# Designing a nanobody against a YbjN domain-containing protein

The target is a YbjN domain-containing protein from Myxococcota.

Target sequence, possibly a single domain of the protein: MPMRSEKDVEAYLGRLGRRFDTVDVQGAGTSTTFVLRSDKTQAAVAVRVDAPLVVARVDIGEAKSNEPLKLFRLLLEANAGSLIHTSFGLEGDHIVLSAALELENLDFNEFEAVLDEIDLTLAREVPKLRELTQPS

Starting nanobody, numbered sequentially rather than by an antibody scheme: QLQLVESGGGLVQPGGSLRLSCAASGFDFVYYSMAWVRQPHGKGLEYIAQIDPGSFFIYYSDSVKGRFTISRDNAKNTLYLQMNSLKPEDTAMYYCAKSGGILGRGPAYKGQGTQVTVSS

This is the structural model for those sequences.
Amino acid sequence: MPMRSEKDVEAYLGRLGRRFDTVDVQGAGTSTTFVLRSDKTQAAVAVRVDAPLVVARVDIGEAKSNEPLKLFRLLLEANAGSLIHTSFGLEGDHIVLSAALELENLDFNEFEAVLDEIDLTLAREVPKLRELTQPS
Amino acid sequence: QLQLVESGGGLVQPGGSLRLSCAASGFDFVYYSMAWVRQPHGKGLEYIAQIDPGSFFIYYSDSVKGRFTISRDNAKNTLYLQMNSLKPEDTAMYYCAKSGGILGRGPAYKGQGTQVTVSS
């Protein structure tokens, strides 16, 4: 049974031609985070390898709106409709887009599909979210 | 609990340099855009620099562009501002801020600040 590690995720990023910065938490029990540029938007994507999971996350921004019910409805409808591998959520006061994958047996096509969905979702939804979250 | 602690301010002569630091805790620093904002005495907040998690997209206001450099060390959860060619009009309280992300501008949360005074 093939074993996967942060080196395999790094190799997948290399196969995709993605440039990234690597952040290691110093000390025992470390996790590795790769921070990469979205292909279609001006956004950073963080891919954290924290066995048994690989988590891809994007900080969308503050969930502040004059129309919060409309904002949350849009996020929920996206989750139920167009998102297959990813979901919008709230972390504190921020909207985040994330996906979690199992590191064991993670293959290239699964990893590529998640990053592709992130890029497409950001391009499609960020303009709509920006309109609903303009600060007052 | 989320905490941002600025340091490195002080009194400096015009033309001088200072390096501000911001220690972040209580959140996953690597996931968030960070910013420096400043408030001159008796005036509103000015959003002067922003940096994304990967340092791919960096913003500067016209007032500091070319003189100030924002940077971050994600392994140390620390944000920096290198300020060169300081002018009296740079005198202000300087705040580190967790930025509003890719949706907006303006800080969601800022620290207590560090004073920078530029005078002869």
């Amino acid at each position: 049974m093939p074993m996967r590690s942060e080196k395999d995720v790094e190799a997948y990023l290399g196969r995709l031609g993605r440039r990234f910065d690597t952040v290691d938490v110093q000390g025992a029990g470390t996790s590795t985070t790769f921070v990469l540029r979205s292909d279609k938007t001006q956004a950073a994507v963080a891919v954290r390898v924290d066995a048994p999971l690989v988590v891809a996350r994007v900080d969308i921004g503050e969930a502040k709106s004059n129309e919060p019910l409309k904002l949350f409805r849009l996020l929920l409808e996206a989750n139920a409709g167009s998102l297959i591998h990813t979901s919008f959520g709230l972390e504190g006061d921020h909207i985040v887009l994330s996906a979690a994958l199992e590191l064991e047996n993670l293959d290239f096509n699964e990893f590529e599909a998640v990053l592709d969905e992130i890029d497409l979702t950001l391009a499609r939804e960020v303009p709509k979210l920006r309109e609903l979250t303009q600060p007052s | 609990q989320l905490q941002l602690v600025e340091s490195g301010g002080g009194l400096v002569q015009p033309g001088g340099s200072l390096r501000l630091s911001c220690a972040a805790s209580g959140f996953d620093f690597v996931y968030y855009s960070m910013a420096w904002v400043r408030q001159p005495h008796g005036k509103g907040l000015e959003y002067i620099a922003q940096i994304d998690p990967g340092s791919f997209f960096i913003y500067y206001s016209d007032s500091v562009k070319g003189r100030f450099t924002i940077s971050r060390d994600n392994a140390k959860n620390t944000l920096y501002l290198q300020m060169n060619s300081l002018k009296p009009e740079d005198t202000a309280m300087y705040y580190c801020a967790k930025s509003g992300g890719i949706l907006g501008r303006g800080p969601a949360y800022k620290g207590q600040g560090t004073q920078v005074t530029v005078s002869s």

All structures and outcomes here are computed predictions, untested by experiment.

## The binder's first and second loops

The first variant makes four changes to the binder: Ser33Asn, Asp52Trp, Phe56Asn and Lys98His. In the starting design, Ser33 grazes target Asp59, Asp52 rests on target Ala44, Phe56 covers target Val35, Leu36, Arg37 and Ala44, and Lys98 lies against target His94. The set is predicted to weaken binding greatly, and no reliable pose emerges. Crowding near Ala44 or the loss of the Phe56 ring could be responsible. The starting design remains the parent, the best design so far, on which each variant is built.

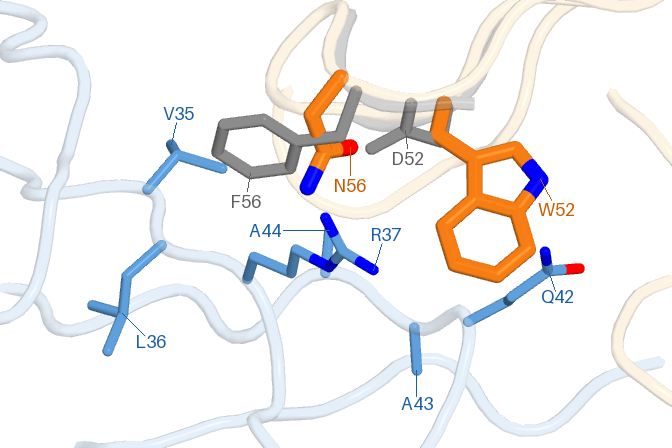
Phe56Asn and Asp52Trp laid onto the parent's pose near target Val35, Arg37 and Ala44, with old side chains gray, new ones orange and target residues blue. Dashes in these pictures mark polar contacts in a single prediction; the text goes by what most predictions agree on, which may be fewer bonds.

Tyr32Arg replaces a binder ring that sits against target Asp59 and His94 and hydrogen-bonds to target Glu91. This change is predicted to be very harmful, leaving the binder's placement uncertain. Arginine might seem a natural partner for two acidic residues, but its charge apparently cannot replace the shape and hydrogen-bond geometry of tyrosine.

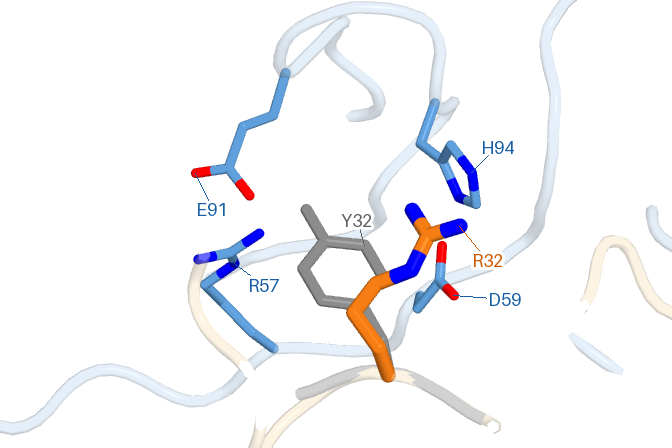
Tyr32Arg laid onto the parent's pose, beside target Arg57, Asp59, Glu91 and His94.

Next come Asp28Gly, Tyr31Arg, Tyr32Thr and Gly101Ala together. Binder Asp28 forms a salt bridge with target Arg48, while Tyr31 lies on target Ala46, Arg48 and Arg57 and hydrogen-bonds to Arg48. Tyr32 has the contacts just described, and Gly101 skims target Asp59, Ile60 and Gly61. Predicted binding is far weaker, with no dependable pose. Removing an acid and two rings while placing a positive charge near two arginines offers several possible causes.

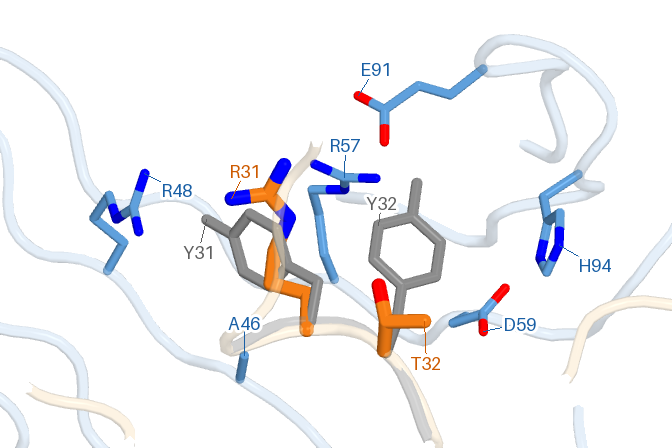
Tyr31Arg and Tyr32Thr overlaid on the parent's pose, with target Arg48, Arg57, Asp59 and Glu91.

Tyr31Val is then paired with Gly54Tyr. The first shrinks the side chain lying on the target's arginines, and the second enlarges a residue that brushes target Asp21, Val35 and Ala44. The pair is predicted to be very harmful, and the complex is poorly defined. Lost packing, added bulk or both may be the cause.

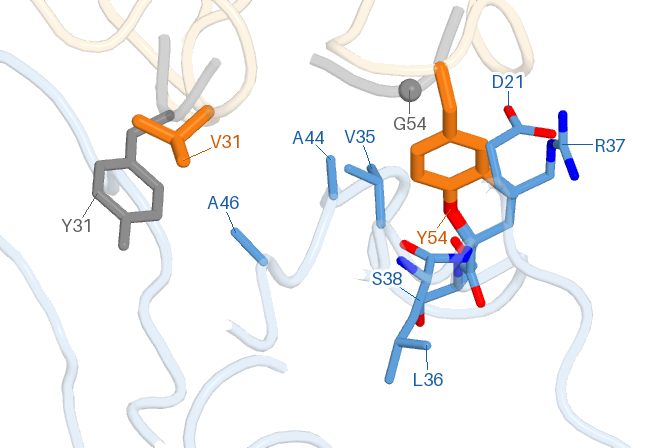
Gly54Tyr and Tyr31Val, with target Asp21, Val35, Arg37, Ala44 and Ala46.

Asp28Asn alone turns the acid paired with target Arg48 into an amide. It is predicted to weaken binding sharply, and no trustworthy pose remains. Because the two side chains are nearly the same size, the negative charge is probably what matters here.

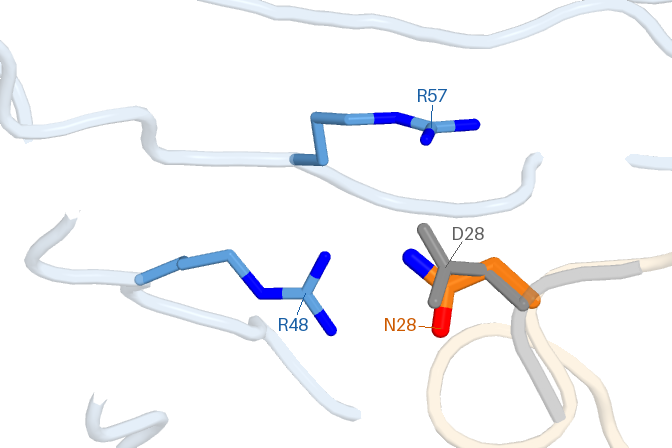
Asp28Asn laid onto the parent's pose, next to target Arg48 and Arg57.

Another variant combines Tyr32Leu with Phe56Tyr, altering the ring beside target Asp59, Glu91 and His94 and the ring over target Val35 to Arg37 and Ala44. Together they are predicted to be very harmful, and the binder cannot be placed with confidence. Leucine cannot supply the hydrogen bond to Glu91, though this variant alone does not separate the two changes.

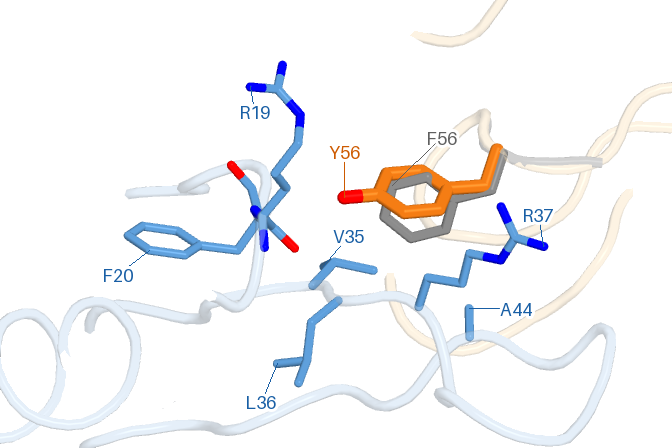
Phe56Tyr from the paired variant, overlaid on the parent's pose near target Arg19, Phe20, Val35 and Arg37.

Phe56Tyr by itself adds only a hydroxyl to the ring covering target Val35, Leu36, Arg37 and Ala44. It is predicted to weaken binding, again without a reliable pose. The hydroxyl may be hard to accommodate against a largely nonpolar surface. The loss is smaller than with the pair, suggesting that Tyr32Leu does damage of its own.

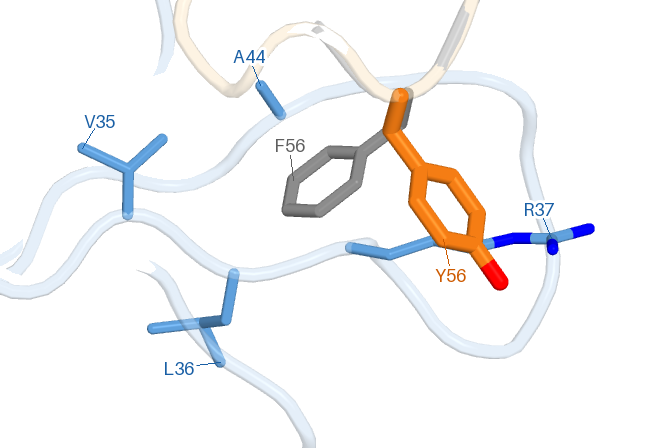
Phe56Tyr alone, laid onto the parent's pose over target Val35, Leu36, Arg37 and Ala44.

Tyr31Asp puts an acid in place of the ring on target Ala46, Arg48 and Arg57. The prediction is much weaker binding and an uncertain pose. Opposite charge is apparently not enough, perhaps because short aspartate lacks the broad face that a ring can lay against arginine.

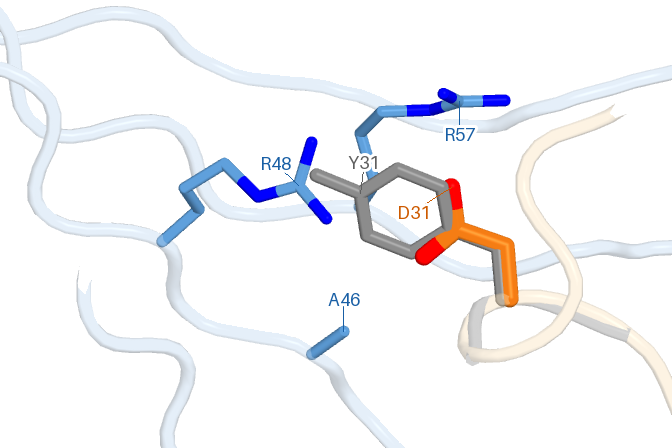
Tyr31Asp overlaid on the parent's pose, with target Ala46, Arg48 and Arg57.

## The target's strands around Arg57 and His94

Gly100Leu adds a side chain in the binder's third loop, where glycine lightly touches target Ile60, Gly61, Glu62 and His94. The change is predicted to be harmful, and its contacts cannot be assigned reliably. The loop may need glycine's small size or backbone freedom.

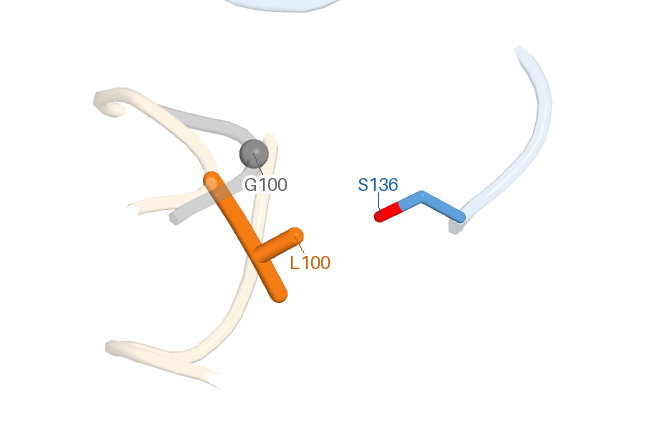
Gly100Leu, shown with target Ser136.

Tyr31Phe removes the hydroxyl from the residue that lies on target Ala46, Arg48 and Arg57 and hydrogen-bonds to Arg48. This is predicted to strengthen binding, and the variant becomes the parent. Phe31 keeps only the packing against Arg57. Elsewhere, binder Val30 gains contact with target Val23, and binder Lys98 loses its packing on target His94. The hydrogen bond seems dispensable when the ring stays, but the contacts do not clearly explain the gain.

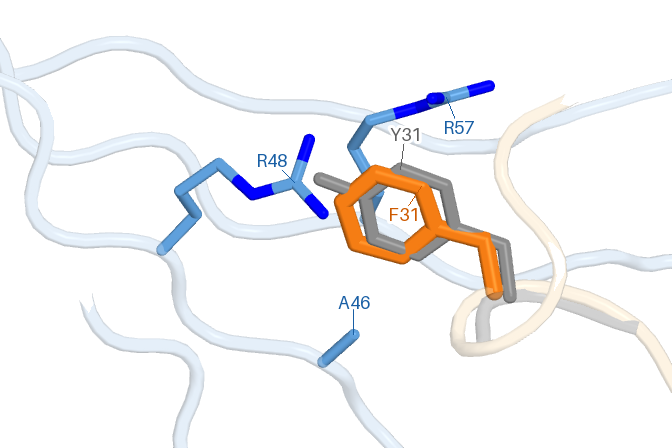
Tyr31Phe beside target Ala46, Arg48 and Arg57.

On this parent, Pro53Gly and Ser99Ile replace a proline resting on target Ala44 and a serine just reaching target His94. They are predicted to be very harmful, with no convincing pose. Trading rigid proline for flexible glycine may loosen the second loop, although the isoleucine could also contribute.

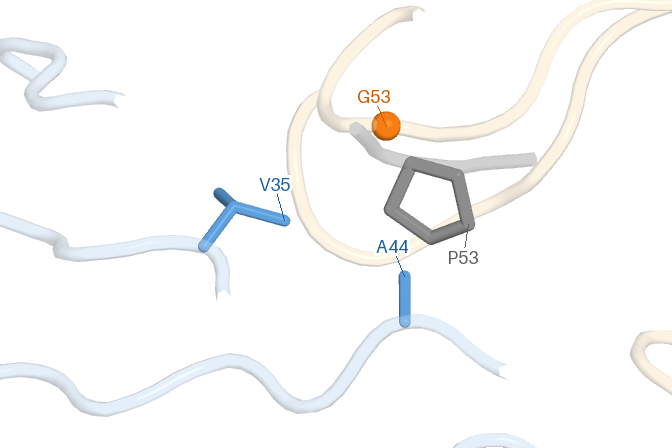
Pro53Gly near target Val35 and Ala44.

Ser99Ile is next combined with Arg105Gly, which removes a side chain now lying against target Pro135. This pair is predicted to weaken binding greatly and leaves the pose unresolved. The old residues make little contact to account for such a loss, so an altered shape of the third loop is one possibility.

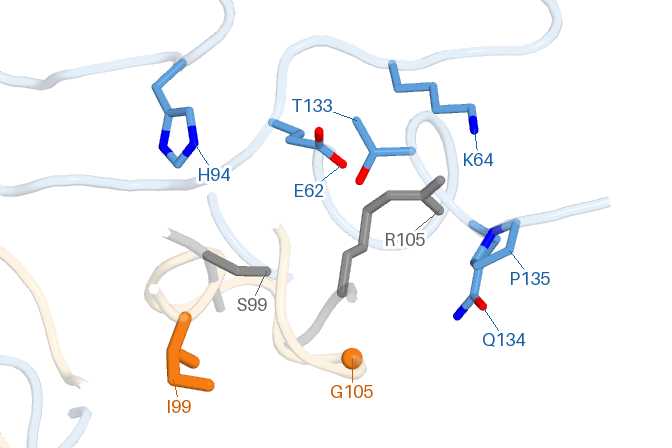
Arg105Gly and Ser99Ile, with target Glu62, Lys64, His94 and Pro135.

Phe31Leu, Ser33Ala, Phe57Tyr and Gly100Ser span all three loops. Binder Phe31 lies on target Arg57, and binder Phe57 on target Arg37, Gln42 and Ala43. Ser33 grazes target Asp59, and Gly100 grazes target Ile60 and Gly61. Though each change is modest, the combination is predicted to be very harmful and gives no reliable pose. This fits a preference for a ring at 31 and glycine at 100 without isolating either.

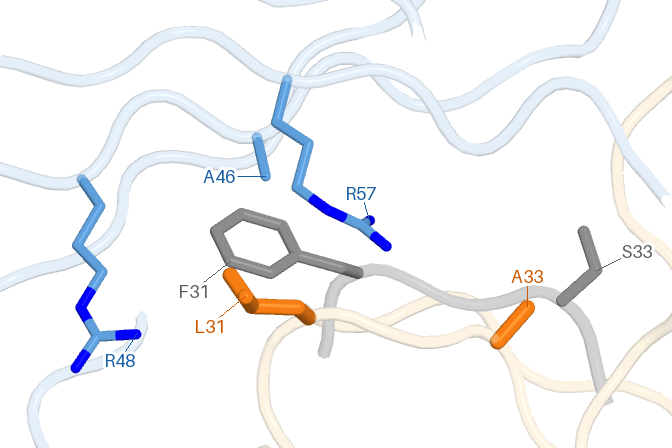
Phe31Leu and Ser33Ala, with target Ala46, Arg48 and Arg57.

## The binder's third loop and the surface around target Ile60

Ser99Ile and Arg105Gly now come with Gly101Gln and Ala108Ser. In the parent, Ser99 brushes target His94, Arg105 meets target Pro135, Gly101 skims target Asp59 to Gly61, and Ala108 rests on target Glu62. The set is predicted to be helpful, and all four changes pass into the new parent.

Gln101 lies against target Ala43, Ala44 and Asp59 and hydrogen-bonds to the backbones of Ala44 and Asp59. Its own backbone bonds to Asp59 and to the backbone of target Ile60. Ser108 touches and hydrogen-bonds to target His94, while Ile99 and Gly105 make only glancing contact. Since those two changes were unfavorable as a pair, Gln101, Ser108 or both probably make the difference, plausibly through the added hydrogen bonds.

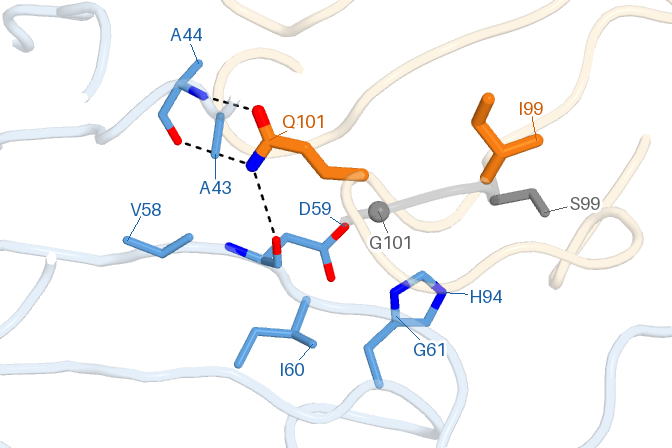
Gly101Gln and Ser99Ile, with target Ala43, Ala44, Asp59, Ile60 and His94.

The next variant carries Val30Asn, Phe56Glu, Gln101Tyr and Ile102Tyr. Val30 touches target Val23, Phe56 covers the patch around target Val35, and Gln101 makes the bonds just described. Ile102 sits against target Ala43, Ile60 and Val126, with its backbone hydrogen-bonded to target Ile60 and Arg130. Binding is predicted to weaken severely, and no pose is dependable. Polar groups on nonpolar surfaces and the loss of glutamine's amide are both plausible causes.

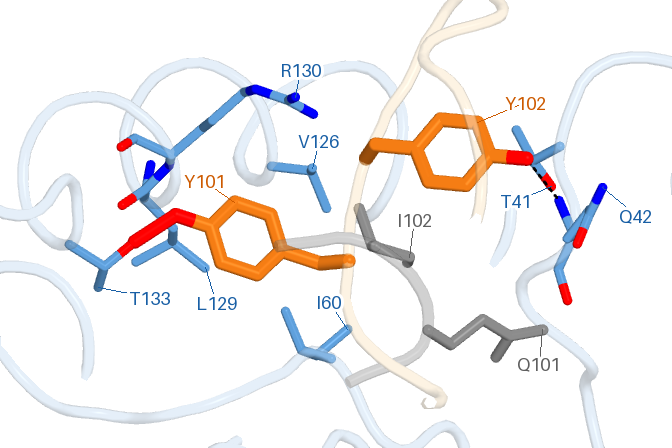
Ile102Tyr and Gln101Tyr near target Gln42, Ile60, Val126 and Arg130.

Phe57Tyr with Gln101Gly adds a hydroxyl to the ring on target Arg37 and Gln42 and removes the side chain bonded to the target backbone at Ala44 and Asp59. The two are predicted to be very harmful, leaving the placement in doubt. This is consistent with a role for Gln101, but Phe57Tyr is never tested alone and may share the blame.

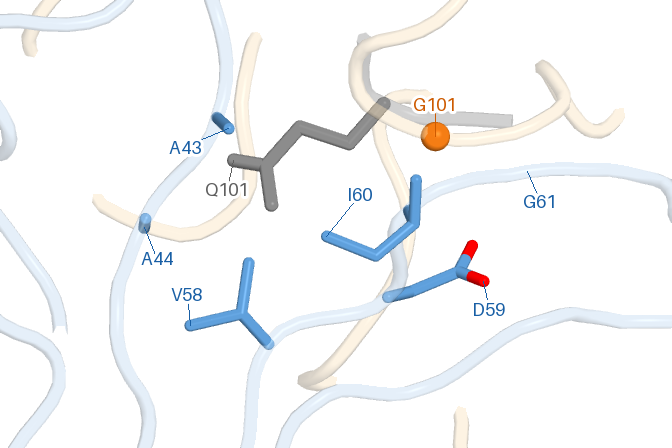
Gln101Gly beside target Ala43, Ala44, Asp59 and Ile60.

Ile102Phe and Gly106Asn enlarge the side chain on target Ala43, Ile60 and Val126 and replace a glycine that just reaches target Glu62 and Ser136. The pair is predicted to strengthen binding, and both are carried forward.

Phe102 keeps isoleucine's contacts and also reaches target Leu122, while the backbone of Asn106 hydrogen-bonds to target Lys64. Binder Phe31 shifts from target Val58 and Asp59 to Ala46 and Arg48, binder Asp52 regains target Ala44, and binder Asp28 loses a salt bridge that the parent made with target Arg57. Fuller packing between the target's strand and helix is a likely contributor, though neither change is isolated.

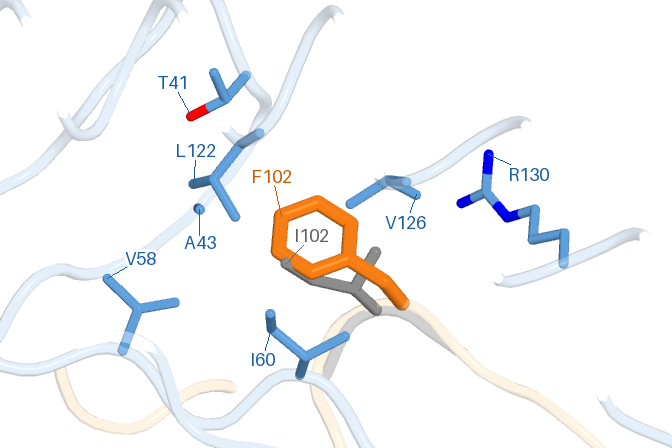
Ile102Phe among target Ala43, Ile60, Leu122, Val126 and Arg130.

Phe31Tyr, Tyr32Lys, Gly54Arg and Phe102Trp are then made together. Phe31 lies on target Ala46, Arg48 and Arg57, and Tyr32 hydrogen-bonds to target Arg57 and Glu91 while touching Asp59 and His94. Gly54 brushes target Asp21, Val35 and Ala44, and Phe102 occupies the site beside target Leu122. The variant is predicted to be very harmful and has no reliable pose. Tryptophan may be too large, but the changes at 31 and 32 also run against earlier preferences, so no size limit is established.

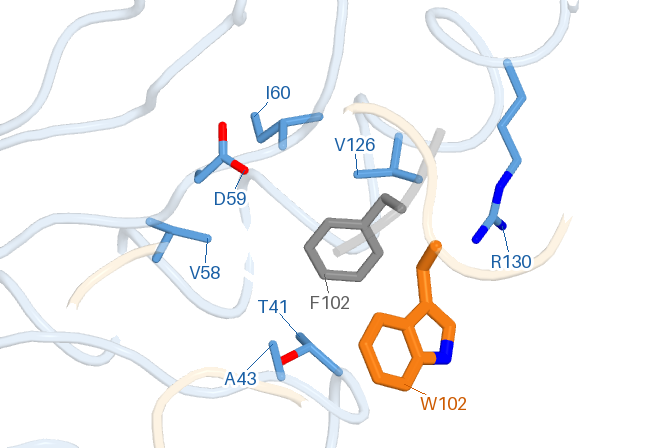
Phe102Trp laid onto the parent's pose, with target Ala43, Ile60, Val126 and Arg130.

## The interface as a whole

The best design carries Tyr31Phe, Ser99Ile, Gly101Gln, Ile102Phe, Arg105Gly, Gly106Asn and Ala108Ser. Together these are predicted to strengthen binding greatly over the start, and the interface is modelled with confidence.

Its sequence is: QLQLVESGGGLVQPGGSLRLSCAASGFDFVFYSMAWVRQPHGKGLEYIAQIDPGSFFIYYSDSVKGRFTISRDNAKNTLYLQMNSLKPEDTAMYYCAKIGQFLGGNPSYKGQGTQVTVSS

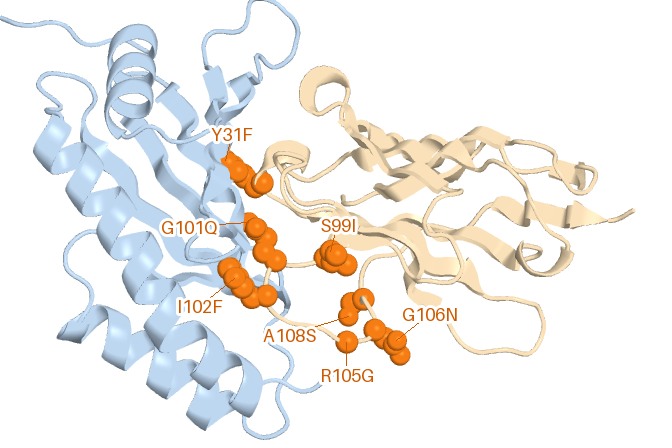
The final complex, with the target pale blue, the binder pale orange and side chains that differ from the start as orange spheres.

In the binder's first loop, the predictions favor an acid at 28 to pair with target Arg48, phenylalanine at 31 against target Arg48 and Arg57, and tyrosine at 32 to touch target His94 and hydrogen-bond to Glu91. In the second loop they favor phenylalanine at 56, over target Val35 to Arg37, with binder Phe57 retained beside it.

The third loop of the best design runs along target Asp59 and Ile60, held by backbone hydrogen bonds from binder residues 101 to 103. Here the favored combination has glutamine at 101 reaching the backbone of target Ala44, with hydrophobic Phe102 and the unchanged Leu103 facing the target's helix. Binder Asn106 and Ser108 add hydrogen bonds around target Glu62 and Lys64, and binder Tyr109 bonds to target Asp93. Support for these individual residues is less direct, since they were changed in groups or not at all.

The predictions argue against neutralizing binder Asp28, putting charged side chains in place of the rings at 31 and 32, adding a hydroxyl at 56, or adding bulk at Gly100. On this target they favor well-fitted rings and hydrogen bonds to the backbone over trading a ring for a complementary charge.